A mostly helical protein surface that mixes exposed hydrocarbon with amides and charges poses an awkward problem: a binder has to cover the greasy parts without stranding polar groups away from water. The target here is a baseplate hub subunit, possibly just one domain of it, and its partner is a 68-residue minibinder. All structures and outcomes below come from computational prediction of the interface, not from measurement.

Target: MSNKLHQYYRTFKSYIRLPSGNSFYPSNVVEYTDSGELGVYAMTGKDEVLIKNPDALVNGEGLKEVIKSCVPGIKDVNKLLINDIHMICVAIKAASYGNTIDISSTCPHCNHKNLYGIDLLNVINTSTYLEDQYVVNLDNGLSIFIRPYDFSDNMTVAKTALEQAKFIRIMQSDMYSDEEKLSAFSNTINELSSLNFELIAKTIVRIVDETNGIDIVNNTAQTLADIKEFIANIDRADVNKIDSLLKEINQVGVNGDFDAVCDNCNKSFVVPVDFNPVSFFRES

Starting binder: QSEEDKKKVKYYFNKLINNWLSSTTLERITLILKIIAHLPLSKKLKKRKIKELAKIYPEFAHYIEKHI

Co-folded model of the target and the binder:
């Protein structure tokens, strides 16, 4: 029997469709409504405290709690694609503070500093959708099937950042010799380079060369290790193809360019806006 | 070391981490080079670290070594 006070609970402020569509996730990750949409609440006072904590925003723990609070259809934030998280963050901000945000941008023609209103409802309504499949064809004959980054990839970056925070303390202290500073930096560079190849390898879901009978599905620790080694040893041109596709994928959803007109010179220019949660919530 | 250099090291490191998933390998290398530029180390030691970075990313070595 339900709580008698349930009639006083929050009501949904809006409904959204994710860039990944309405059937990408299993029910233990996202529980879609019958329409395939997700209901969005405004942030509570507790949620606002969490999002204002810079450390909690950077390490992702505060963001996970706010997403679960505001979008109850989300059951496992760690499995969400980054593109979906950006859409969710725009929707939460719109539900909490209204559909308009102000951004400051400098006109490239006359250097006048302008203040622009961005319509978040329009951003949501003009958002793009992810493709079902992304493939890179390498010069060596391999086809590389790639998924978008997800939130757990972001958490891996955050964990590595915490482990390397000692580097900044060492660099900024007079207590350490040049030799100790060089050692700390070399260790940090090696760890960041390993992270670079590991995260790229995690996005590779399958590698195929039908002519030579290669078909590797990336579903074990061993296949991840093999693909990481492969990525670290291929030509720059092939790394650039993979990087370029991942960057293109990252622009899917709510990210994009917004047309503006300068208040001083009346010329049109483009304002690029990235709804990355770290910068997006801090700027409000 | 100046307070401005300390701020820039922290700024570029945080930028590298926060934008990791929206950046390319080349963009990450570029941020690392900016961090090296502001470290409290001699020019000789900075050049040595740039050469070490080029060995880790041999396919990008020409670009990296331009910063020596």
């Amino acid at each position: 029997m339900s709580n008698k006070l349930h009639q006083y609970y929050r009501t949904f402020k809006s409904y959204i469709r994710l860039p990944s569509g309405n059937s990408f996730y299993p029910s233990n990750v996202v529980e879609y409504t019958d329409s395939g949409e997700l209901g969005v609440y405004a942030m509570t006072g507790k949620d606002e405290v969490l999002i204002k904590n810079p450390d909690a925003l950077v390490n992702g723990e505060g963001l996970k709690e706010v997403i679960k609070s505001c979008v109850p259809g989300i059951k496992d934030v760690n499995k969400l694609l980054i593109n979906d998280i950006h859409m969710i963050c725009v929707a939460i901000k719109a539900a909490s503070y209204g559909n308009t945000i102000d951004i400051s941008s400098t006109c490239p023609h006359c250097n006048h500093k302008n203040l622009y209103g961005i319509d978040l409802l329009n951003v949501i309504n003009t958002s793009t959708y992810l493709e079902d499949q992304y493939v890179v064809n390498l010069d060596n004959g391999l086809s590389i099937f790639i998924r978008p980054y997800d939130f757990s990839d972001n958490m891996t970056v955050a964990k590595t950042a915490l482990e390397q925070a000692k580097f900044i303390r060492i660099m900024q202290s007079d207590m350490y010799s040049d030799e100790e500073k060089l050692s700390a930096f070399s260790n940090t560079i090696n760890e960041l380079s390993s992270l670079n190849f590991e995260l790229i390898a995690k996005t590779i879901v399958r590698i195929v060369d039908e002519t030579n009978g290669i078909d590797i599905v990336n579903n074990t620790a061993q296949t991840l290790a093999d693909i990481k080694e492969f990525i670290a040893n291929i030509d720059r041109a092939d790394v650039n193809k993979i990087d370029s596709l991942l960057k293109e994928i990252n622009q899917v959803g709510v990210n994009g360019d917004f047309d503006a007109v300068c208040d001083n010179c009346n010329k049109s220019f483009v304002v690029p806006v990235d709804f990355n949660p770290v910068s997006f919530f801090r700027e409000s | 070391q100046s307070e401005e250099d300390k701020k820039k090291v922290k700024y570029y490191f945080n930028k590298l981490i926060n934008n990791w998933l929206s950046s390319t390998t080349l963009e990450r290398i570029t941020l690392i080079l900016k961090i090296i530029a502001h470290l409290p180390l001699s020019k000789k030691l900075k050049k040595r670290k740039i050469k070490e970075l080029a060995k880790i990313y041999p396919e990008f070595a020409h670009y990296i070594e331009k910063h020596i």

Every edit is in the binder, and any residue numbered above 68 is the target's. Each variant is built on, and compared with, the best design so far, which I call the working design.

R28W replaces an arginine in the binder's second helix that hydrogen bonds to target Asn196. The variant's predicted binding underperforms the starting design, so Arg28 stays. Tryptophan only grazes Ser193 and loses the bond, suggesting that a bulky ring is a poor substitute for a long hydrogen bond donor here.

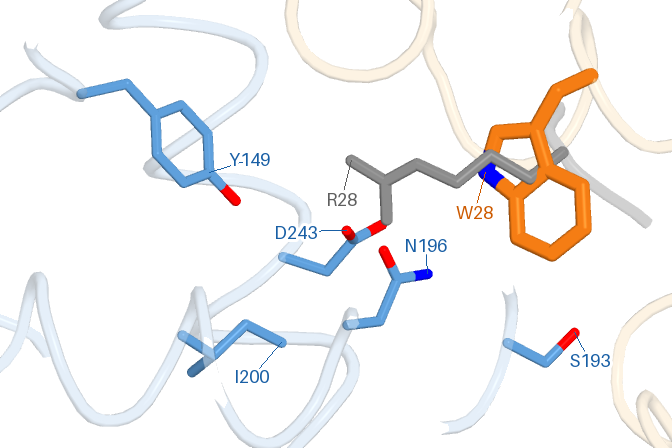
R28W near target Ser193 and Asn196, with the old side chain gray, the new one orange and target residues blue. Here and below, any dashes link polar atoms that lie close in one sampled model; the text follows the consensus of the predictions, so the two can differ.

F13Y adds a hydroxyl to a first-helix ring that rests against target Gln164, Phe167 and Ile168. It is likely an improvement in the model and joins the working design. Tyrosine keeps contact with Phe167 and Ile168 and hydrogen bonds to the backbone of Ala161 and Ala165, which probably anchors the ring.

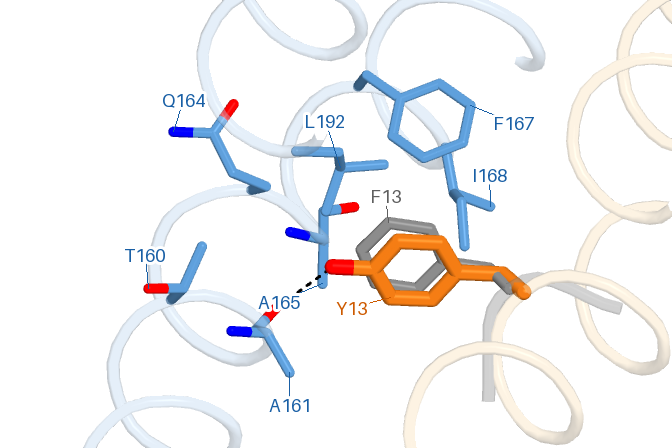
F13Y among target Ala161, Ala165, Phe167 and Ile168.

T25I changes a second-helix threonine that hydrogen bonds to target Asn196 and Asp243. Carrying it, the modelled complex appears more stable than the working design, so it is kept. Isoleucine lies against both residues and preserves the backbone bond to Asp243, while binder Arg28 gains a salt bridge to that aspartate. Packing plus this ion pair may outweigh the lost hydroxyl.

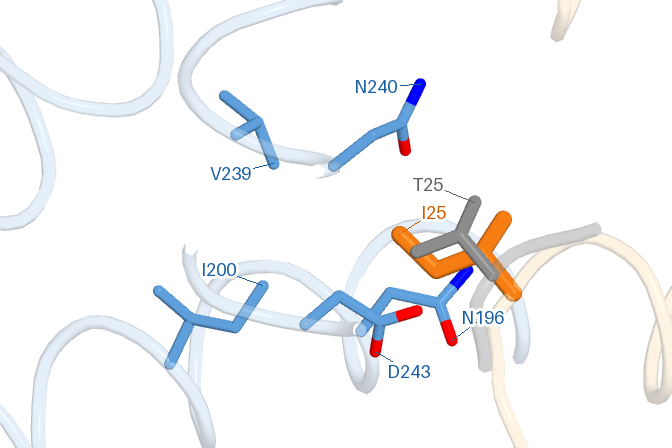
T25I beside target Asn196 and Asp243.

Y13K, W20P and S22N come together. Tyr13 makes the backbone bonds just described, loop residue Trp20 covers target Val157, Leu192, Leu195, Asn196 and Leu199, and Ser22 hydrogen bonds to Asp274. The variant is expected to fall far short of the working design. No reliable bound arrangement emerges. Removing both aromatic rings is a plausible cause, but the edits cannot be separated.

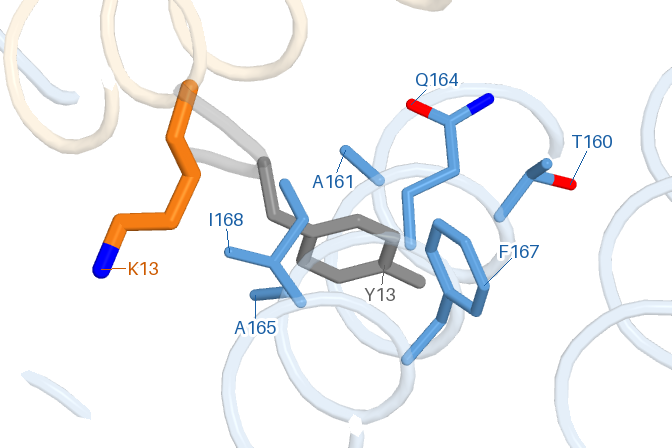
Y13K with target Ala161, Ala165, Phe167 and Ile168.

L53Q alters a third-helix leucine that just brushes target Ile189. Predicted binding underperforms the working design. Glutamine brushes the same residue, but binder Lys49 and Glu52 lose hydrogen bonds to the target. Perhaps leucine helps seat this helix, though its own contact explains little.

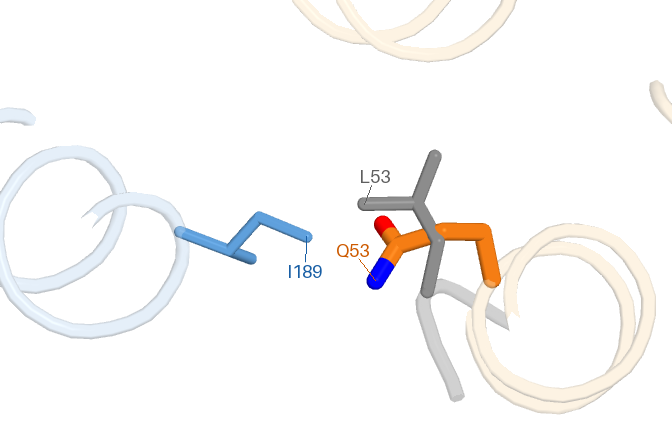
L53Q next to target Ile189.

I68L swaps the binder's last residue, which has no lasting contact with the target. It is likely a wash for binding and is not adopted. Leucine also stays off the interface.

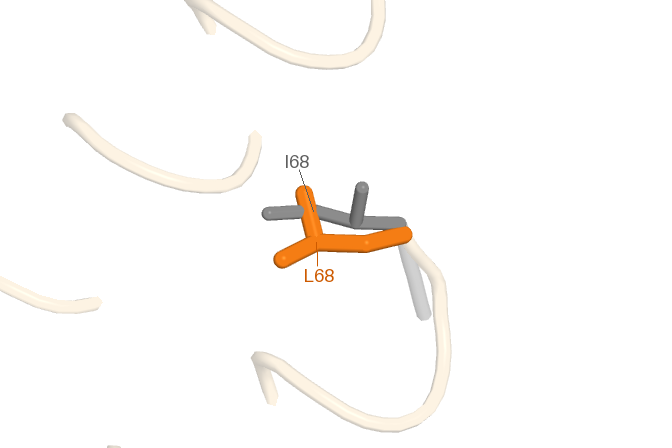
I68L, with no target residue close enough to draw.

Y57L replaces a loop tyrosine that leans on target Ser193 and hydrogen bonds to Asn196. The modelled complex appears much less stable than the working design. Leucine reaches Ser193 and Phe197 but cannot make the bond, and binder Tyr13 loses its link to the Ala165 backbone. The tyrosine may help set the whole binder's position.

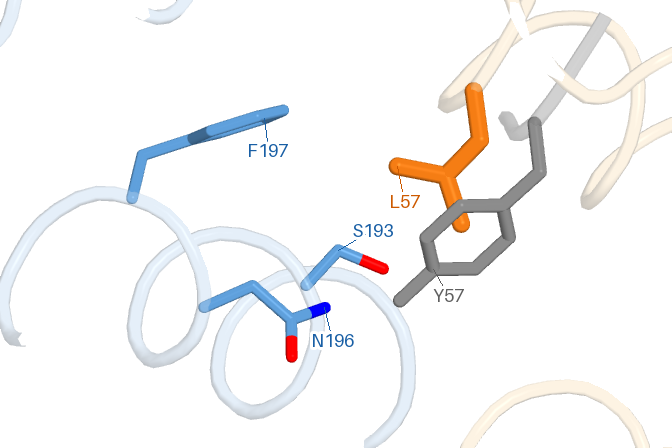
Y57L with target Ser193, Asn196 and Phe197.

V9I, I56D and Y57I combine changes to first-helix Val9, which grazes target Ile168, third-helix Ile56, which sits against Ile189, and Tyr57, the partner of Ser193 and Asn196. The variant is expected to bind far more weakly than the working design. Ile9 meets Phe167, Asp56 finds no stable partner and Ile57 contacts Arg236. Losing tyrosine fits the previous result, though putting a charge beside Ile189 could also contribute.

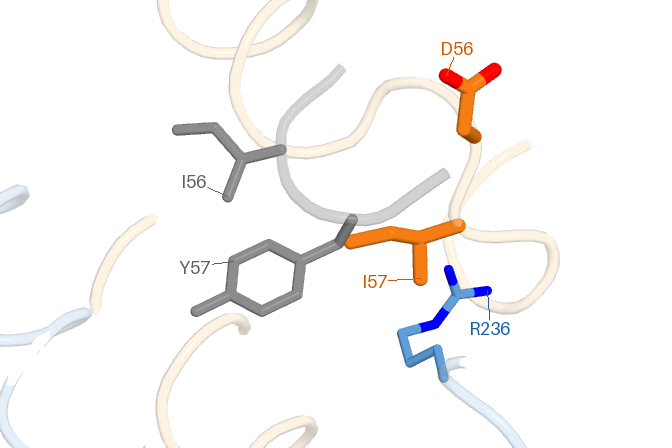
Y57I and I56D near target Arg236, with the old binder laid onto the new pose.

K49R changes a third-helix lysine that lies along target Leu182 and Phe185 and hydrogen bonds to Ser186 and the Leu182 backbone. Predicted binding underperforms the working design. Arginine keeps the packing but neither bond, and binder Arg48 loses its salt bridge to Glu179. The larger head group may fit poorly here.

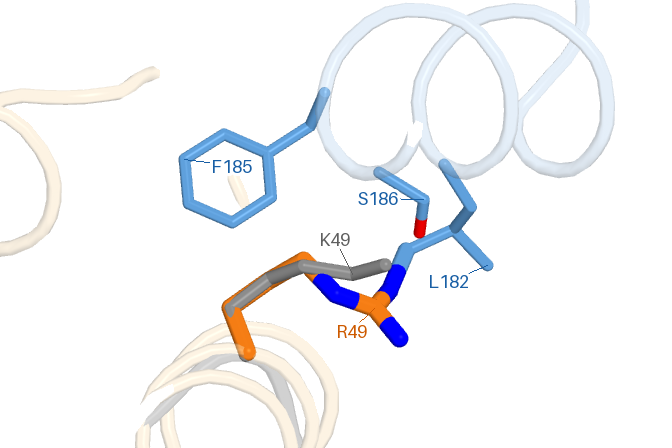
K49R against target Leu182, Phe185 and Ser186.

K10R, R48L and E59P alter first-helix Lys10, which skims target Ile168, third-helix Arg48, which pairs with Glu179, and loop residue Glu59, which touches Arg236. The set is likely a large setback for binding. Arg10 bonds to Gln172 and Pro59 meets Ala232, Arg236 and Val239, but Leu48 has no regular contact and binder Tyr13 loses its hold on Ala165. The lost salt bridge or a proline-induced shift could be responsible.

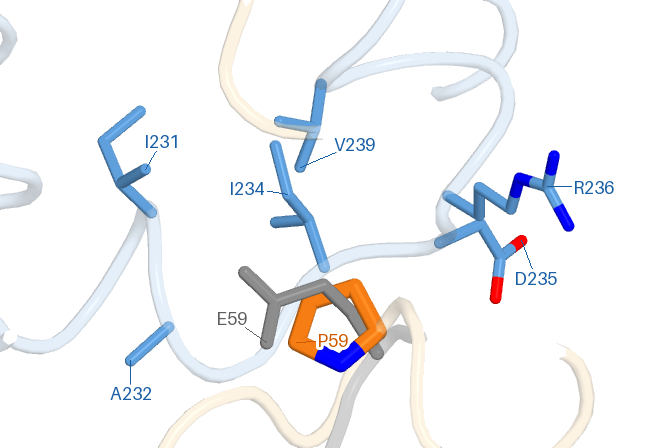
E59P near target Ala232, Arg236 and Val239, with the old binder laid onto the new pose.

N18H changes a first-helix residue in slight contact with target Asn276 and Val278. The modelled complex appears about as stable as the working design, which keeps Asn18. Histidine rests on Val278 and makes a backbone hydrogen bond with Asn276, possibly offset by loss of the binder's salt bridge to Glu179.

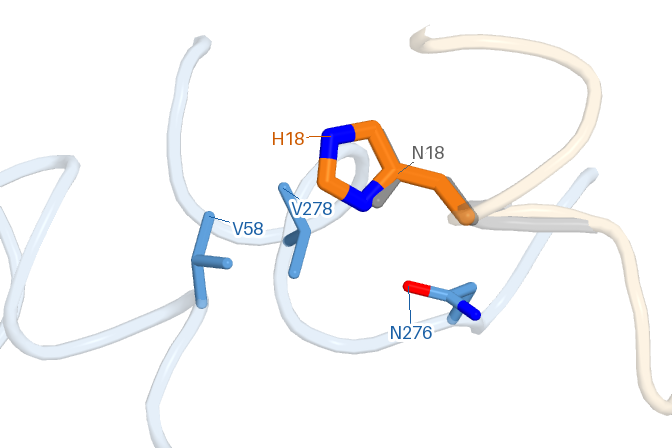
N18H beside target Asn276 and Val278.

L21W enlarges a loop leucine nestled against target Ile82, Tyr149 and Asn154. The variant is expected to fall well short of the working design in binding. Tryptophan adds contacts with Asp153, Val157 and Leu199 and bonds to Asn154 and Asn250, yet leaves Ile82, while binder Ile56 slips off Ile189. The ring may be too large to fit without displacing other parts of the binder.

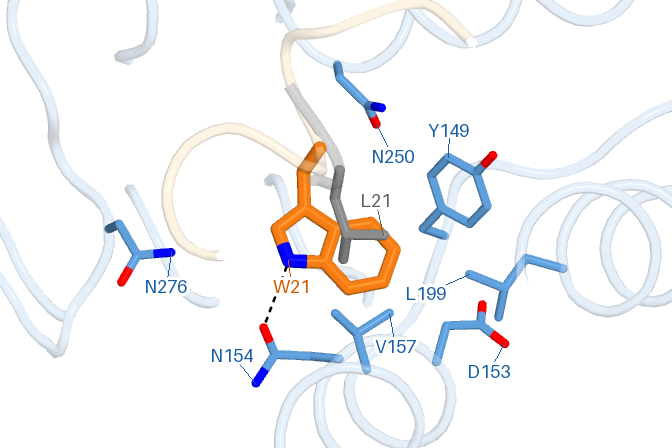
L21W among target Tyr149, Asp153, Asn154, Val157 and Leu199.

R28K revisits the arginine that now engages both target Asn196 and Asp243. Predicted binding underperforms the working design. Lysine retains the Asn196 bond but loses the salt bridge. Arginine's broad guanidinium group seems better able to serve both partners.

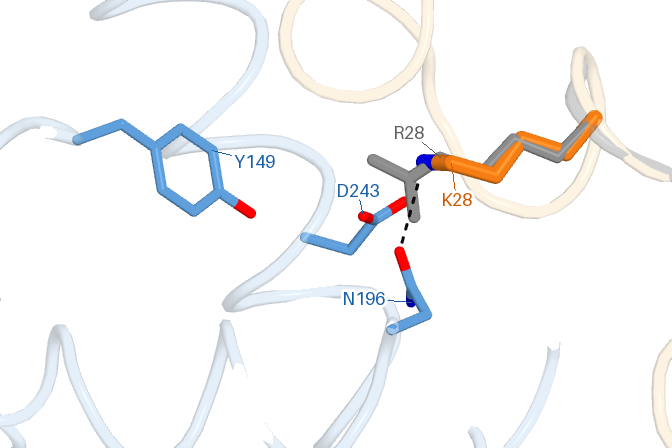
R28K with target Asn196 and Asp243.

S23P, I56F and F60N change loop residue Ser23, at the fringe of target Asp243 and Lys247, Ile56, against Ile189, and loop residue Phe60, against Asn240. Together they are likely a major setback for binding. The prediction settles on no dependable complex, so there are no new contacts to interpret and no single edit can be blamed.

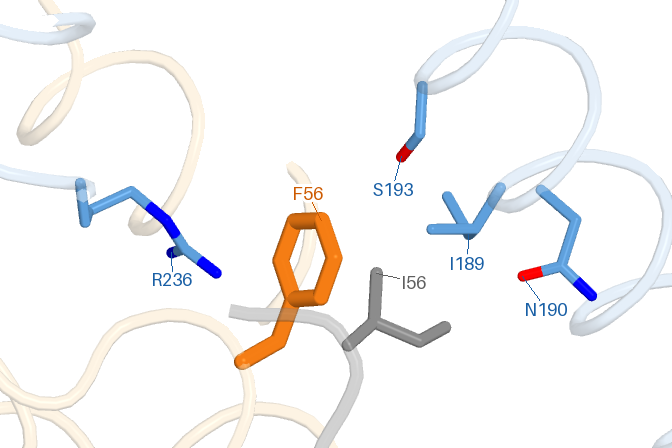
I56F with target Ile189, Asn190, Ser193 and Arg236.

T24D puts a negative charge on a loop position touching target Lys247. The modelled complex appears less stable than the working design. Aspartate does form a salt bridge with Lys247, but binder Ile25, Ile56 and Tyr57 lose packing. An exposed ion pair may not repay that, and nearby target Asp243 could repel the new charge.

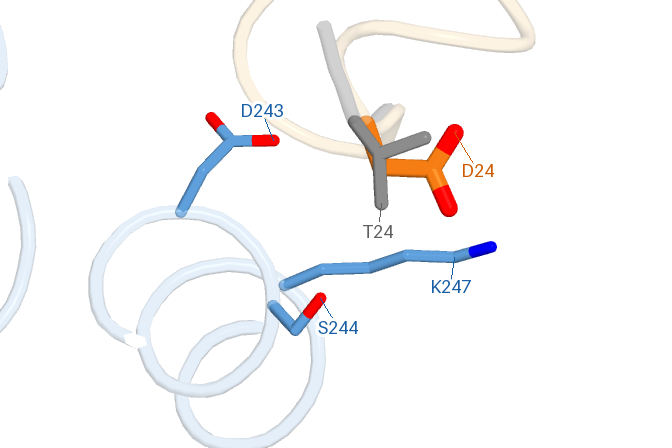
T24D near target Asp243 and Lys247.

I17F, K44S and K49N change first-helix Ile17, which touches target Ala161, third-helix Lys44, which has no consistent contact, and Lys49, which engages Leu182, Phe185 and Ser186. The variant is expected to surpass the working design in binding, and all three edits are carried forward. Phe17 spreads across Val157, Thr160, Ala161 and Leu192, Ser44 stays clear, and Asn49 retains only Phe185. Better coverage by the ring is an attractive but unisolated explanation. Lys49's hydrogen bonds appear dispensable in this combination.

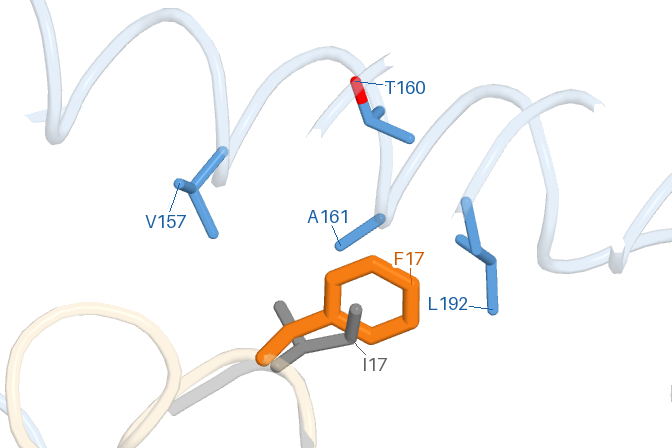
I17F against target Val157, Thr160, Ala161 and Leu192.

L41S shrinks a loop leucine that rests on target Met171. Predicted binding parallels the working design, so Leu41 remains. Serine makes only faint contact with Met171, while new hydrogen bonds from binder Leu21 to Asn250 and Glu52 to Ser186 may compensate.

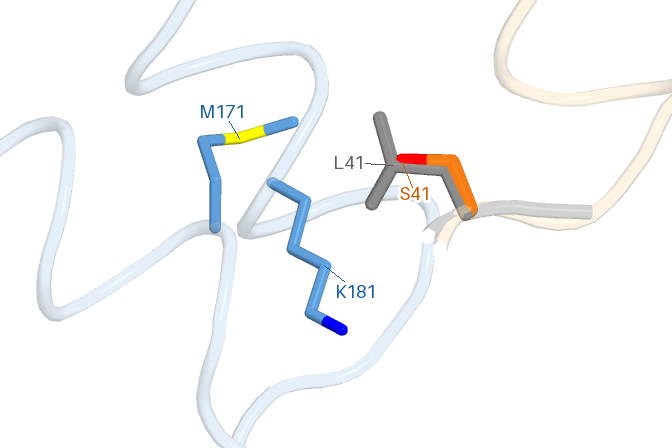
L41S near target Met171 and Lys181.

The best design overall carries F13Y, I17F, T25I, K44S and K49N. Its predicted binding is far better than the starting design's, with a confidently modelled interface.

Final binder: QSEEDKKKVKYYYNKLFNNWLSSTILERITLILKIIAHLPLSKSLKKRNIKELAKIYPEFAHYIEKHI

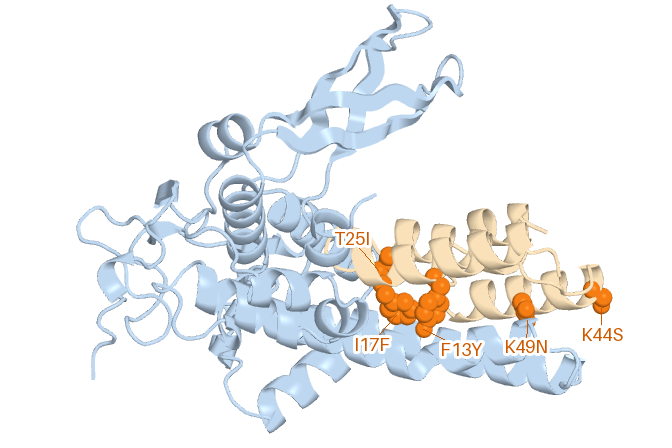
The final complex, with the target pale blue, the binder pale orange and side chains that differ from the start as orange spheres.

The predictions favor a binder that covers the target's hydrophobic stretch around Val157, Ala161, Ile168 and Leu192 with aromatic rings. That means Tyr13, whose hydroxyl can reach target backbone, along with Phe17 and Trp20, although those two are never tested alone. Beside them, position 21 suits leucine's moderate size. Around target Asn196 and Asp243, the preferred set is Ile25 for packing, Arg28 for hydrogen bonding and charge, and Tyr57 for a ring with a polar tip. Aliphatic Leu53 and Ile56 face target Ile189, and Arg48 pairs with Glu179.

The predictions argue against tryptophan at 21 or 28, lysine at 28, an aliphatic residue at 57, arginine at 49, glutamine at 53 and aspartate at 24. Positions 18, 41 and 68 tolerate the substitutions tried. Above all, a new local contact appears worthwhile only when the rest of the binder stays well seated.